# Substitutions in an antibody against a DUF6957 protein

The target is a DUF6957 domain-containing protein from Gammaproteobacteria, and the sequence used may be just one domain of it. The binder is an antibody Fv. All structures and binding effects described here are computed, and would need testing in the laboratory.

Target sequence: MKSLKEITELLYASGVPMPGSSMSDEDALSYARKNFPCGNFCLVRDWLWLDIETTDAQRHALEKTQRQPALIYAHQVVFDSERRWDVGDFVRSSLLHQFSKGFHFKTLNSVYLLLGPGSRKRANAGTIACLI

Starting design: VH: QVQLQQPGAELVMPGASVKLSCKASGYTFTGYFMHWVKQRPGEGLEWIGEIVPENGDTNDNQKFKGKATLTVDKSSSTAYMQLSSLTSEDSAVYYCARSISPFGFLLGMAYWGQGTSVTVSS VL: DIQMTQSPSSLSASLGGKVTITCKASQDIEDNLAWYQHKPGKGPRLLIHYADILKPGIPSRFSGSGSGRDYSFSISNLEPVDIATYYCLQTYDGFTFGAGTKLELK

The predicted pose of the binder on its target:
């Protein structure tokens, strides 16, 4: 098992600053309902973009299945259209399919709208697996 | 509780095809990869391939190209593997197994079915 | 294709003892290795992934180590329930199992 220190450092130590949308929670919710009227969106704050260390072969295999080795871990859910998480919960996304517009983190089944500043970090697959 | 339910046995004719099922329960089916593994009698384990249930995309062991075809039915949470042009070399136990990570990440397999024994009769 | 050479193919050990099984990869696999226990009539059971991460619920008497091409798996305080065949699995590029190690008690 990866040490508690490694996991704690991944989640809480500083990383590379990364911007998100400057919209307020209310404006972001209105935006999300307009742009994703069928749901499958989650508004998050205090988020981490986690790049997953993979081998070249593993990365290629993910890309053949329309995924990239990155995910979002957010300390705060602002709103989840599918009610999978309560407001204030943390959330962990599935793997990235497409990133657009500077804050649309799309997975194969959801969009995570990244609000406010976050950070970007890199971790090995074993450490990431411990977050599940 | 994660469970992968497989039929116990299939008896099939040489040259025919068979479609093996793996019904999943106890987790969000589309959140994980499904893998298939072959074990001939008295032999080790051999990976056949994996499928992404969300969109049906696969990564296959080239050894099984043209032999095994992986599919899913999301509405019934069931994965399938079709074996074609059966010969005696296809007589084996076939396991389905779920990926370790809820993200479908390639770290290996965590939960396994009990296996389906396929016998190709002469 | 990455080949996995698992040793020994079989071994016998006494209750309460310790055994070590090794796997050598044909290239550096960067800790992308898992260990499985397989008993007759059951599906394989994951014990360890990423070389040394014990799956939750697996007793701490199971351990994994190694790096690069060379990996080891150990069981201490052997119990009758540990009679099984053990496999390594590389996950670096596709999946390749070792040939297996059959463990018997003396």
């Amino acid at each position: 098992m990866k040490s508690l220190k490694e996991i704690t450092e991944l989640l809480y130590a500083s990383g590379v600053p990364m911007p998100g949308s400057s919209m307020s929670d209310e404006d972001a919710l209105s935006y999300a309902r307009k742009n994703f009227p069928c749901g499958n969106f989650c508004l998050v704050r205090d988020w981490l973009w986690l790049d997953i260390e993979t081998t070249d072969a593993q990365r290629h295999a993910l890309e053949k299945t329309q995924r990239q080795p990155a995910l979002i871990y957010a300390h705060q859910v602002v709103f989840d259209s599918e009610r999978r998480w309560d407001v204030g919960d943390f959330v962990r996304s599935s793997l990235l399919h497409q990133f657009s517009k500077g804050f649309h983190f799309k997975t194969l089944n959801s969009v995570y709208l990244l609000l406010g500043p976050g950070s970007r970090k890199r971790a090995n697959a074993g450490t990431i697996a411990c977050l599940i | 509780q994660v469970q992968l339910q497989q039929p116990g046995a299939e008896l099939v004719m040489p040259g025919a095809s068979v479609k093996l099922s793996c019904k999943a329960s106890g987790y969000t089916f589309t959140g994980y990869f499904m893998h298939w593994v072959k074990q001939r009698p008295g032999e080790g384990l051999e990976w056949i391939g994996e499928i992404v249930p969300e969109n049906g995309d696969t990564n296959d062991n080239q050894k099984f190209k043209g032999k095994a075809t992986l599919t899913v039915d999301k509405s019934s949470s069931t994965a399938y593997m079709q074996l074609s042009s059966l010969t005696s070399e296809d007589s084996a136990v076939y396991y389905c197994a779920r990926s370790i990570s809820p993200f479908g990440f390639l770290l290996g397999m965590a939960y396994w079915g009990q296996g389906t024994s396929v016998t190709v009769s002469s | 294709d990455i080949q996995m050479t698992q040793s020994p193919s079989s071994l016998s050990a006494s209750l309460g003892g310790k055994v070590t099984i090794t796997c050598k990869a044909s290239q550096d696999i960067e800790d992308n290795l898992a260990w499985y226990q397989h008993k007759p009539g059951k599906g394989p059971r994951l014990l360890i992934h990423y070389a040394d991460i014990l799956k939750p619920g697996i007793p701490s008497r199971f351990s994994g180590s190694g790096s690069g091409r060379d990996y080891s798996f150990s069981i201490s305080n052997l119990e009758p329930v540990d009679i099984a065949t053990y496999y390594c699995l590389q996950t670096y590029d596709g999946f390749t199992f070792g040939a297996g190690t059959k463990l018997e008690l003396k």

Residues are numbered sequentially along each chain, without an antibody numbering scheme.

The starting design sits across the target helix that includes A57 to T65. Heavy-chain CDR-H2 covers one end, with V52 and D57 against target T65 and N59 hydrogen-bonded to the backbone of target A61. In CDR-H3, heavy-chain F103 reaches a hydrophobic patch formed by target L71, L95 and I132. Light-chain N32 and the backbone of light-chain T91 hydrogen-bond to target Q58, while light-chain Y50 and I53 lie near the target's N-terminus and G126.

Each mutant is compared with its parent, the best design so far.

## Heavy-chain F33→L, D57→E and G108→T

Together, heavy-chain F33→L, D57→E and G108→T are predicted to be very harmful. In the parent, F33 rests against target R67, D57 touches target T65 and hydrogen-bonds to Q66, and G108 makes no lasting contact. The mutant cannot be placed reliably on the target, so its contacts are unknown. Threonine could strain CDR-H3 where glycine allowed flexibility, but any of the three substitutions may be responsible. The starting design remains the parent.

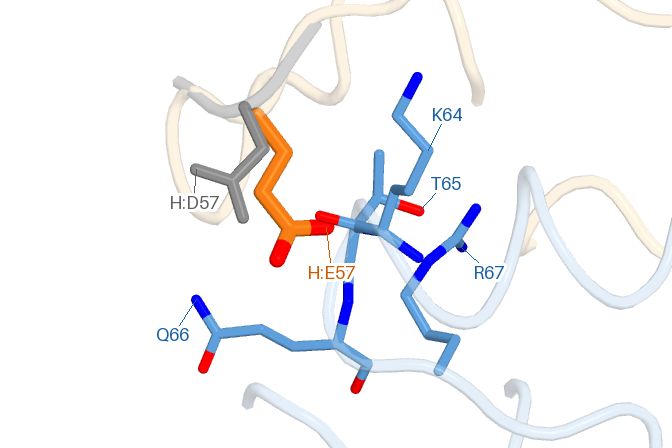
Heavy-chain D57→E is overlaid on the parent's pose near target K64, T65, Q66 and R67, with the old side chain gray, the new one orange and target residues blue. The close-ups each come from a single predicted structure, whose polar contacts are dashed; the text counts only contacts that most of the models share.

## Heavy-chain T58→A and G104→R, light-chain Y92→P

The mutant with heavy-chain T58→A and G104→R plus light-chain Y92→P is expected to be a much weaker binder. T58 only grazes target T65 and G104 has no steady partner, but Y92 lies against target T55 and hydrogen-bonds to it through its own backbone. Proline restricts the backbone and lacks an amide hydrogen, while arginine adds bulk and charge to CDR-H3. Either could disturb the fit, though no dependable pose emerges to show how. None is kept.

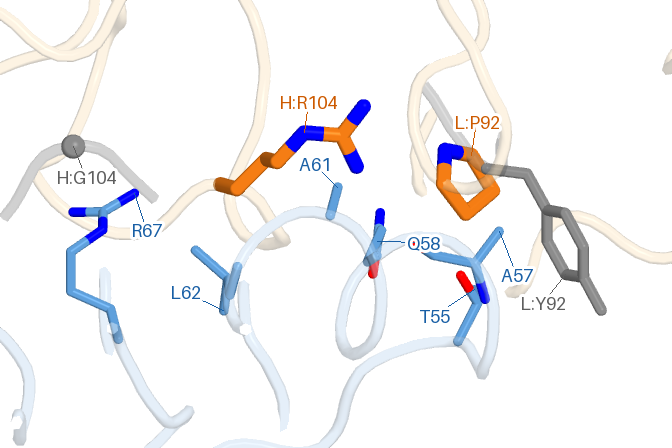
Light-chain Y92→P and heavy-chain G104→R are overlaid on the parent's pose beside target T55, A57, Q58, A61, L62 and R67.

## Light-chain Y92→H

Light-chain Y92→H is predicted to be harmless, with no clear gain. Histidine preserves both the backbone hydrogen bond to target T55 and the contact with that residue. A smaller ring apparently does the same job, as makes sense when the hydrogen bond comes from the main chain. The parent keeps Y92.

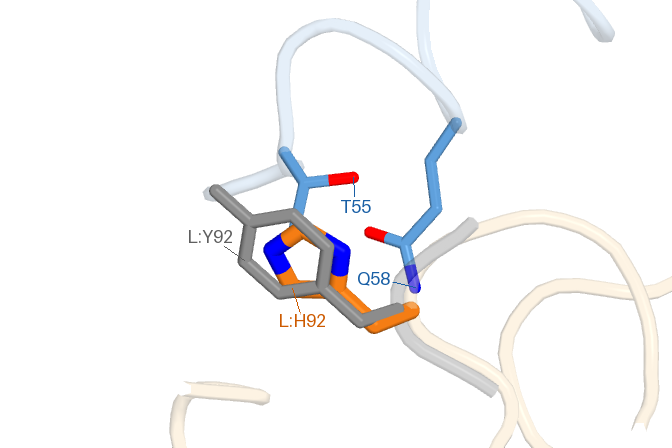
Light-chain Y92→H is shown with target T55 and Q58.

## Heavy-chain E54→S, N55→W and F103→T

Combining heavy-chain E54→S, N55→W and F103→T is predicted to be strongly harmful. In the parent, E54 meets target L108 and N109, N55 brushes T65, Q66 and L108, and F103 occupies the hydrophobic patch. The mutant has no trustworthy placement. A small, polar threonine may suit that patch poorly, and tryptophan may crowd CDR-H2, but their effects cannot be separated. All three are dropped.

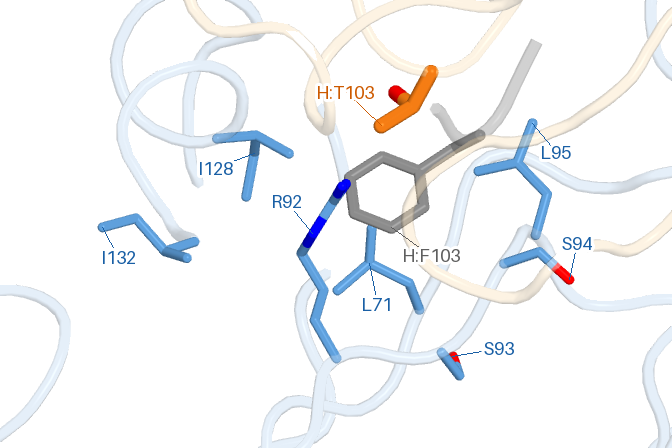
Heavy-chain F103→T is shown among target L71, R92, S93, S94, L95, I128 and I132.

## Heavy-chain D57→Q

With heavy-chain D57→Q, the antibody is expected to be a stronger binder. Glutamine stays against target T65 but gives up aspartate's hydrogen bond to Q66, while nearby heavy-chain N55 gains one to the T65 backbone. The longer, neutral side chain may let CDR-H2 settle more favorably, so a substitution's benefit can show up at a neighbor. This mutant becomes the parent.

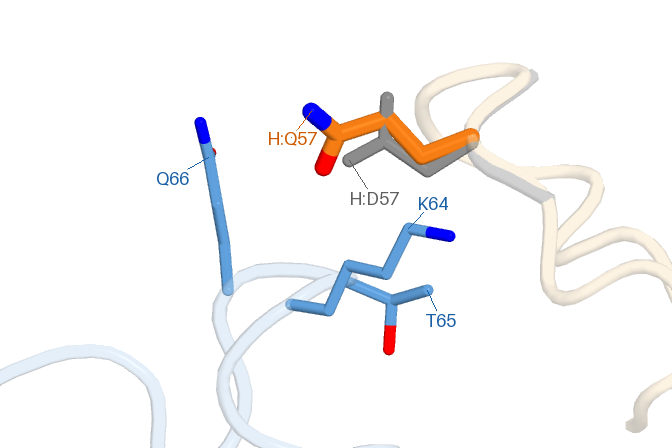
Heavy-chain D57→Q is shown beside target K64, T65 and Q66.

## Heavy-chain Y32→L, light-chain Y50→E and Y92→D

A far weaker binder is expected from heavy-chain Y32→L with light-chain Y50→E and Y92→D. Y32 has only a glancing contact with target R92, whereas Y50 spreads across target K2, N124 and G126, and Y92 lies on T55. Removing these rings sacrifices broad surfaces, and the new carboxylates would be costly to bury. That explanation is tentative, because the mutant's position is unresolved. The parent is unchanged.

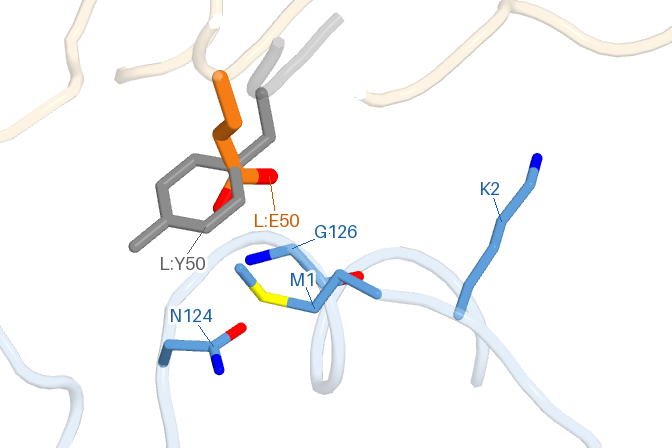
Light-chain Y50→E is shown with target M1, K2, N124 and G126.

## Heavy-chain E54→N and Q57→N

Heavy-chain E54→N and Q57→N are predicted to be very harmful as a pair. Both shorten CDR-H2 side chains, at the contacts with target L108 and N109 and with T65, respectively. No reliable pose results. Lost reach alone is an unconvincing explanation at 57, where the equally short aspartate worked in the starting design, so the cause remains open. Neither is carried forward.

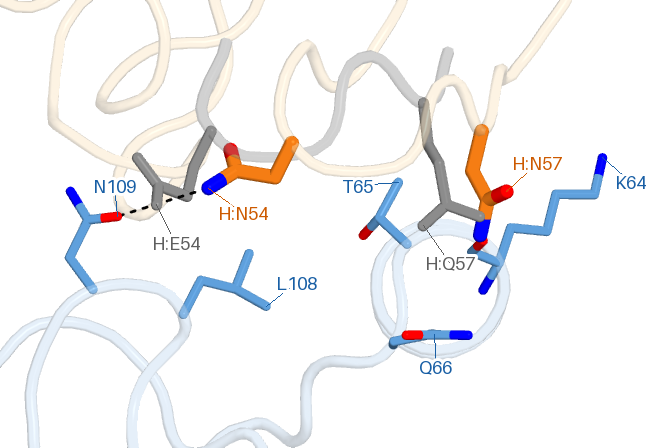
Heavy-chain Q57→N and E54→N are shown near target K64, T65, Q66, L108 and N109.

## Light-chain N32→F

On its own, light-chain N32→F gives what is expected to be a much weaker binder. The parent's asparagine hydrogen-bonds to target Q58, and the mutant finds no convincing position on the target. Phenylalanine cannot make that side-chain bond and needs more room, which suggests that this spot calls for a compact polar residue. N32 stays.

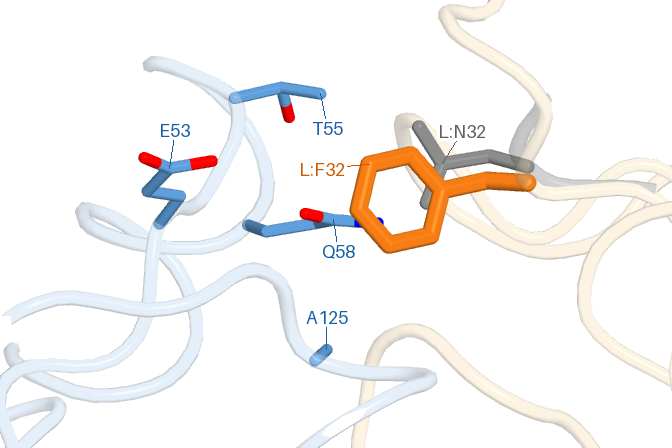
Light-chain N32→F is overlaid on the parent's pose near target E53, T55, Q58 and A125.

## Heavy-chain F103→L

The prediction for heavy-chain F103→L is that it is harmless, leaving binding about the same. In the current parent, the ring touches target I52, L71, L95, I128, A129 and I132. Leucine retains only L95, and light-chain Y50 also loses touch with target K2. The contacts do not explain why so much can be given up at so little cost. The parent keeps F103.

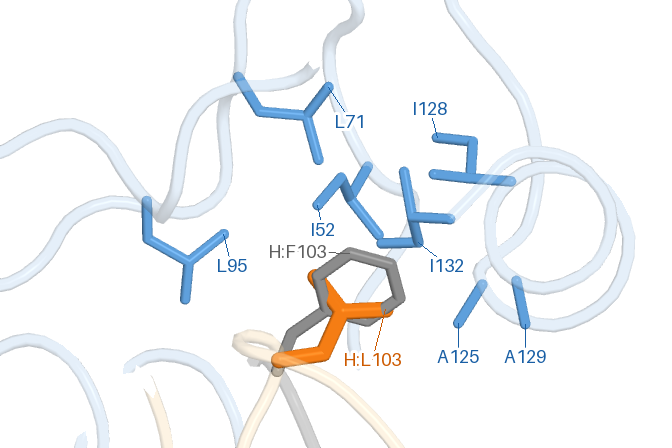
Heavy-chain F103→L is shown among target I52, L71, L95, A125, I128, A129 and I132.

## Heavy-chain N59→R

Heavy-chain N59→R is predicted to be severely harmful. Arginine still touches target A61 but loses asparagine's hydrogen bond to its backbone. Heavy-chain Q57 gains a bond to the target K64 backbone, while heavy-chain N55 loses its bond to T65 and heavy-chain F33 leaves R67. The long side chain seems to unsettle the fit around this helix, where a short amide sat well. N59 is retained.

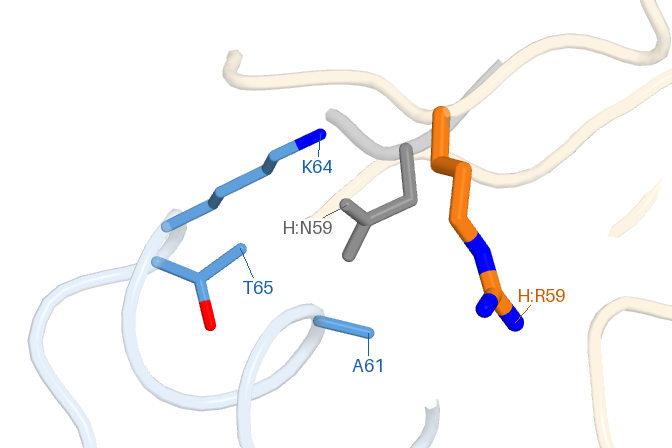
Heavy-chain N59→R is shown beside target A61, K64 and T65.

## Heavy-chain P102→D and F103→L

Pairing heavy-chain P102→D with F103→L yields a mutant expected to be a stronger binder. Proline touched target S94 and I132; aspartate keeps S94 and forms a salt bridge with R92. L103 again holds only L95, and light-chain Y50 again loses target K2. Since F103→L alone made little difference to this same parent, the gain probably comes from D102 and its charge pairing, possibly in cooperation with the leucine. Both pass into the new parent.

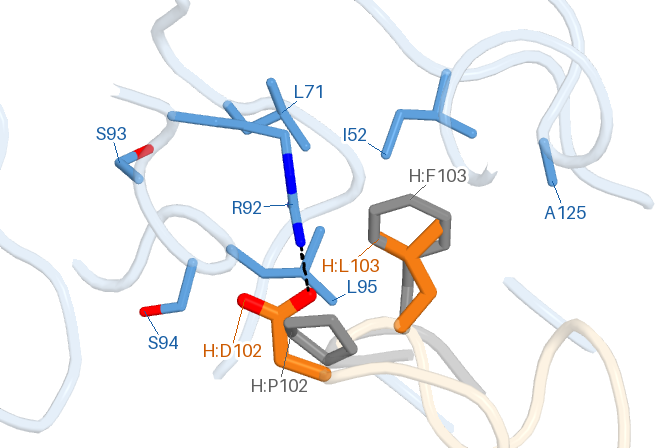
Heavy-chain F103→L and P102→D are shown with target I52, L71, R92, S93, S94, L95 and A125.

## Heavy-chain D102→N, F105→L and L107→P

Heavy-chain D102→N, F105→L and L107→P together are predicted to be highly harmful. Asparagine lacks the charge for the salt bridge with target R92, leucine replaces a ring lying against Q58 and A61, and proline constrains the loop where L107 meets A125. Lost charge or a distorted CDR-H3 could be at fault, but the mutant's pose is too uncertain to tell. The parent stands.

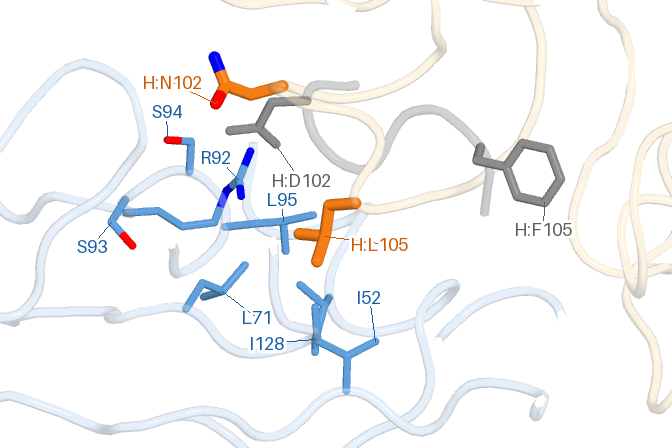
Heavy-chain F105→L and D102→N are overlaid on the parent's pose near target I52, L71, R92, S93, S94, L95 and I128.

## Heavy-chain N59→Y and F105→W

The heavy-chain N59→Y and F105→W mutant is expected to be a far weaker binder. Y59 touches target A61 and K64 but lacks the hydrogen bond to the A61 backbone. W105 keeps Q58 and trades A61 for I52, T54 and L62, while heavy-chain L106 loses T54 and L62, as though displaced. Heavy-chain L107 gains target A129 and I132, and light-chain Y50 gains A125, but heavy-chain N55 loses its bond to T65.

The same hydrogen bonds vanished with N59→R, which casts suspicion on position 59 without clearing the tryptophan. Neither substitution is kept.

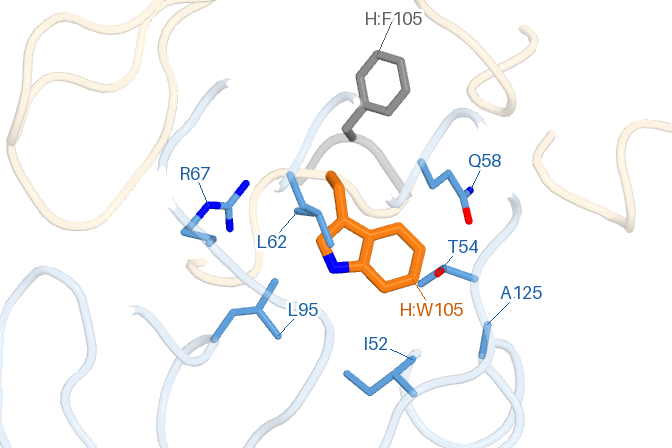
Heavy-chain F105→W is shown among target I52, T54, Q58, L62, R67, L95 and A125.

## Heavy-chain F33→A, Q57→L and F105→L

As a set, heavy-chain F33→A, Q57→L and F105→L are predicted to be helpful. A33 gives up the contact with target R67, L57 touches Q66 as well as T65, and L105 keeps Q58 and A61. Heavy-chain N55 gains a hydrogen bond to target Q66. Leucine at 57 may fit well against the nonpolar parts of T65 and Q66, although no single substitution can be credited. F105→L also appeared in an unfavorable mutant, so such groups can hide acceptable changes. All three enter the parent.

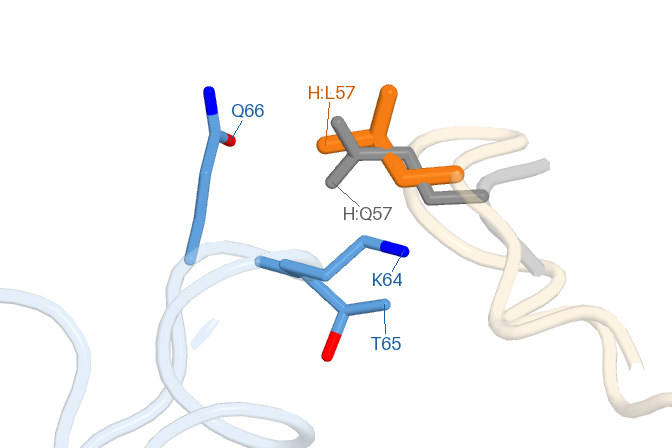
Heavy-chain Q57→L is shown beside target K64, T65 and Q66.

## Heavy-chain L57→D, D102→E and L103→F

Heavy-chain L57→D, D102→E and L103→F are predicted to be harmless overall, with no clear advantage. D57 keeps target T65 but loses Q66, and E102 preserves the R92 salt bridge while leaving S94. F103 lies against R92, whereas leucine met L95 and I128. Heavy-chain N55 loses its bond to Q66, and heavy-chain L105 loses A61. The surviving salt bridge may help explain the even result, though opposing effects could also cancel. The parent is retained.

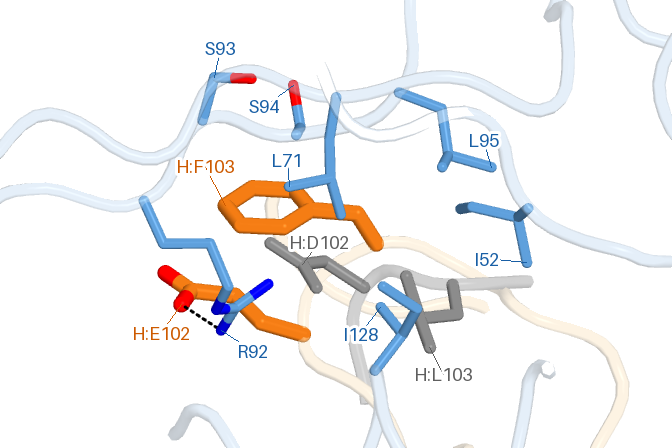
Heavy-chain L103→F and D102→E are shown with target I52, L71, R92, S93, S94, L95 and I128.

## The resulting design

The best design carries heavy-chain F33→A, D57→L (by way of glutamine), P102→D, F103→L and F105→L, with the light chain unchanged. It is expected to be a much stronger binder than the starting design, and its interface is modelled with confidence.

Final design: VH: QVQLQQPGAELVMPGASVKLSCKASGYTFTGYAMHWVKQRPGEGLEWIGEIVPENGLTNDNQKFKGKATLTVDKSSSTAYMQLSSLTSEDSAVYYCARSISDLGLLLGMAYWGQGTSVTVSS VL: DIQMTQSPSSLSASLGGKVTITCKASQDIEDNLAWYQHKPGKGPRLLIHYADILKPGIPSRFSGSGSGRDYSFSISNLEPVDIATYYCLQTYDGFTFGAGTKLELK

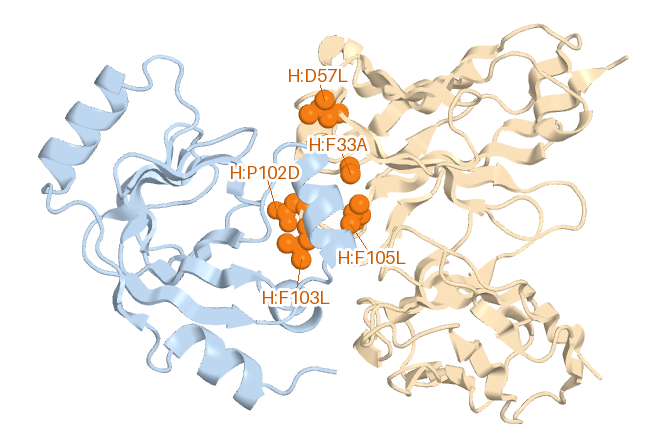
The final complex is shown with the target pale blue, the binder pale orange and the side chains that differ from the start as orange spheres.

## What this target wants from a binder

The predictions favor compact polar residues along the target helix: light-chain N32 for Q58, heavy-chain N59 for the A61 backbone, and heavy-chain N55 for T65 and Q66. Heavy-chain 57 does well with glutamine or, alongside other changes, leucine. An acidic residue at heavy-chain 102 pairs with target R92, and the final model also has a salt bridge between heavy-chain E50 and target R67.

Hydrophobic CDR-H3 side chains complete the modelled fit, with heavy-chain L103 at target L95 and I128, L105 and L106 around Q58, and L107 at A125. Position 103 accepts leucine or phenylalanine. Light-chain Y50 covers target N124 and G126, and light-chain 92 holds T55 with either tyrosine or histidine.

The clearest predicted penalties come from bulky replacements for light-chain N32 or heavy-chain N59. New prolines in the contacting loops and acids in place of the light-chain tyrosines also deserve caution, although they were only tried in combinations.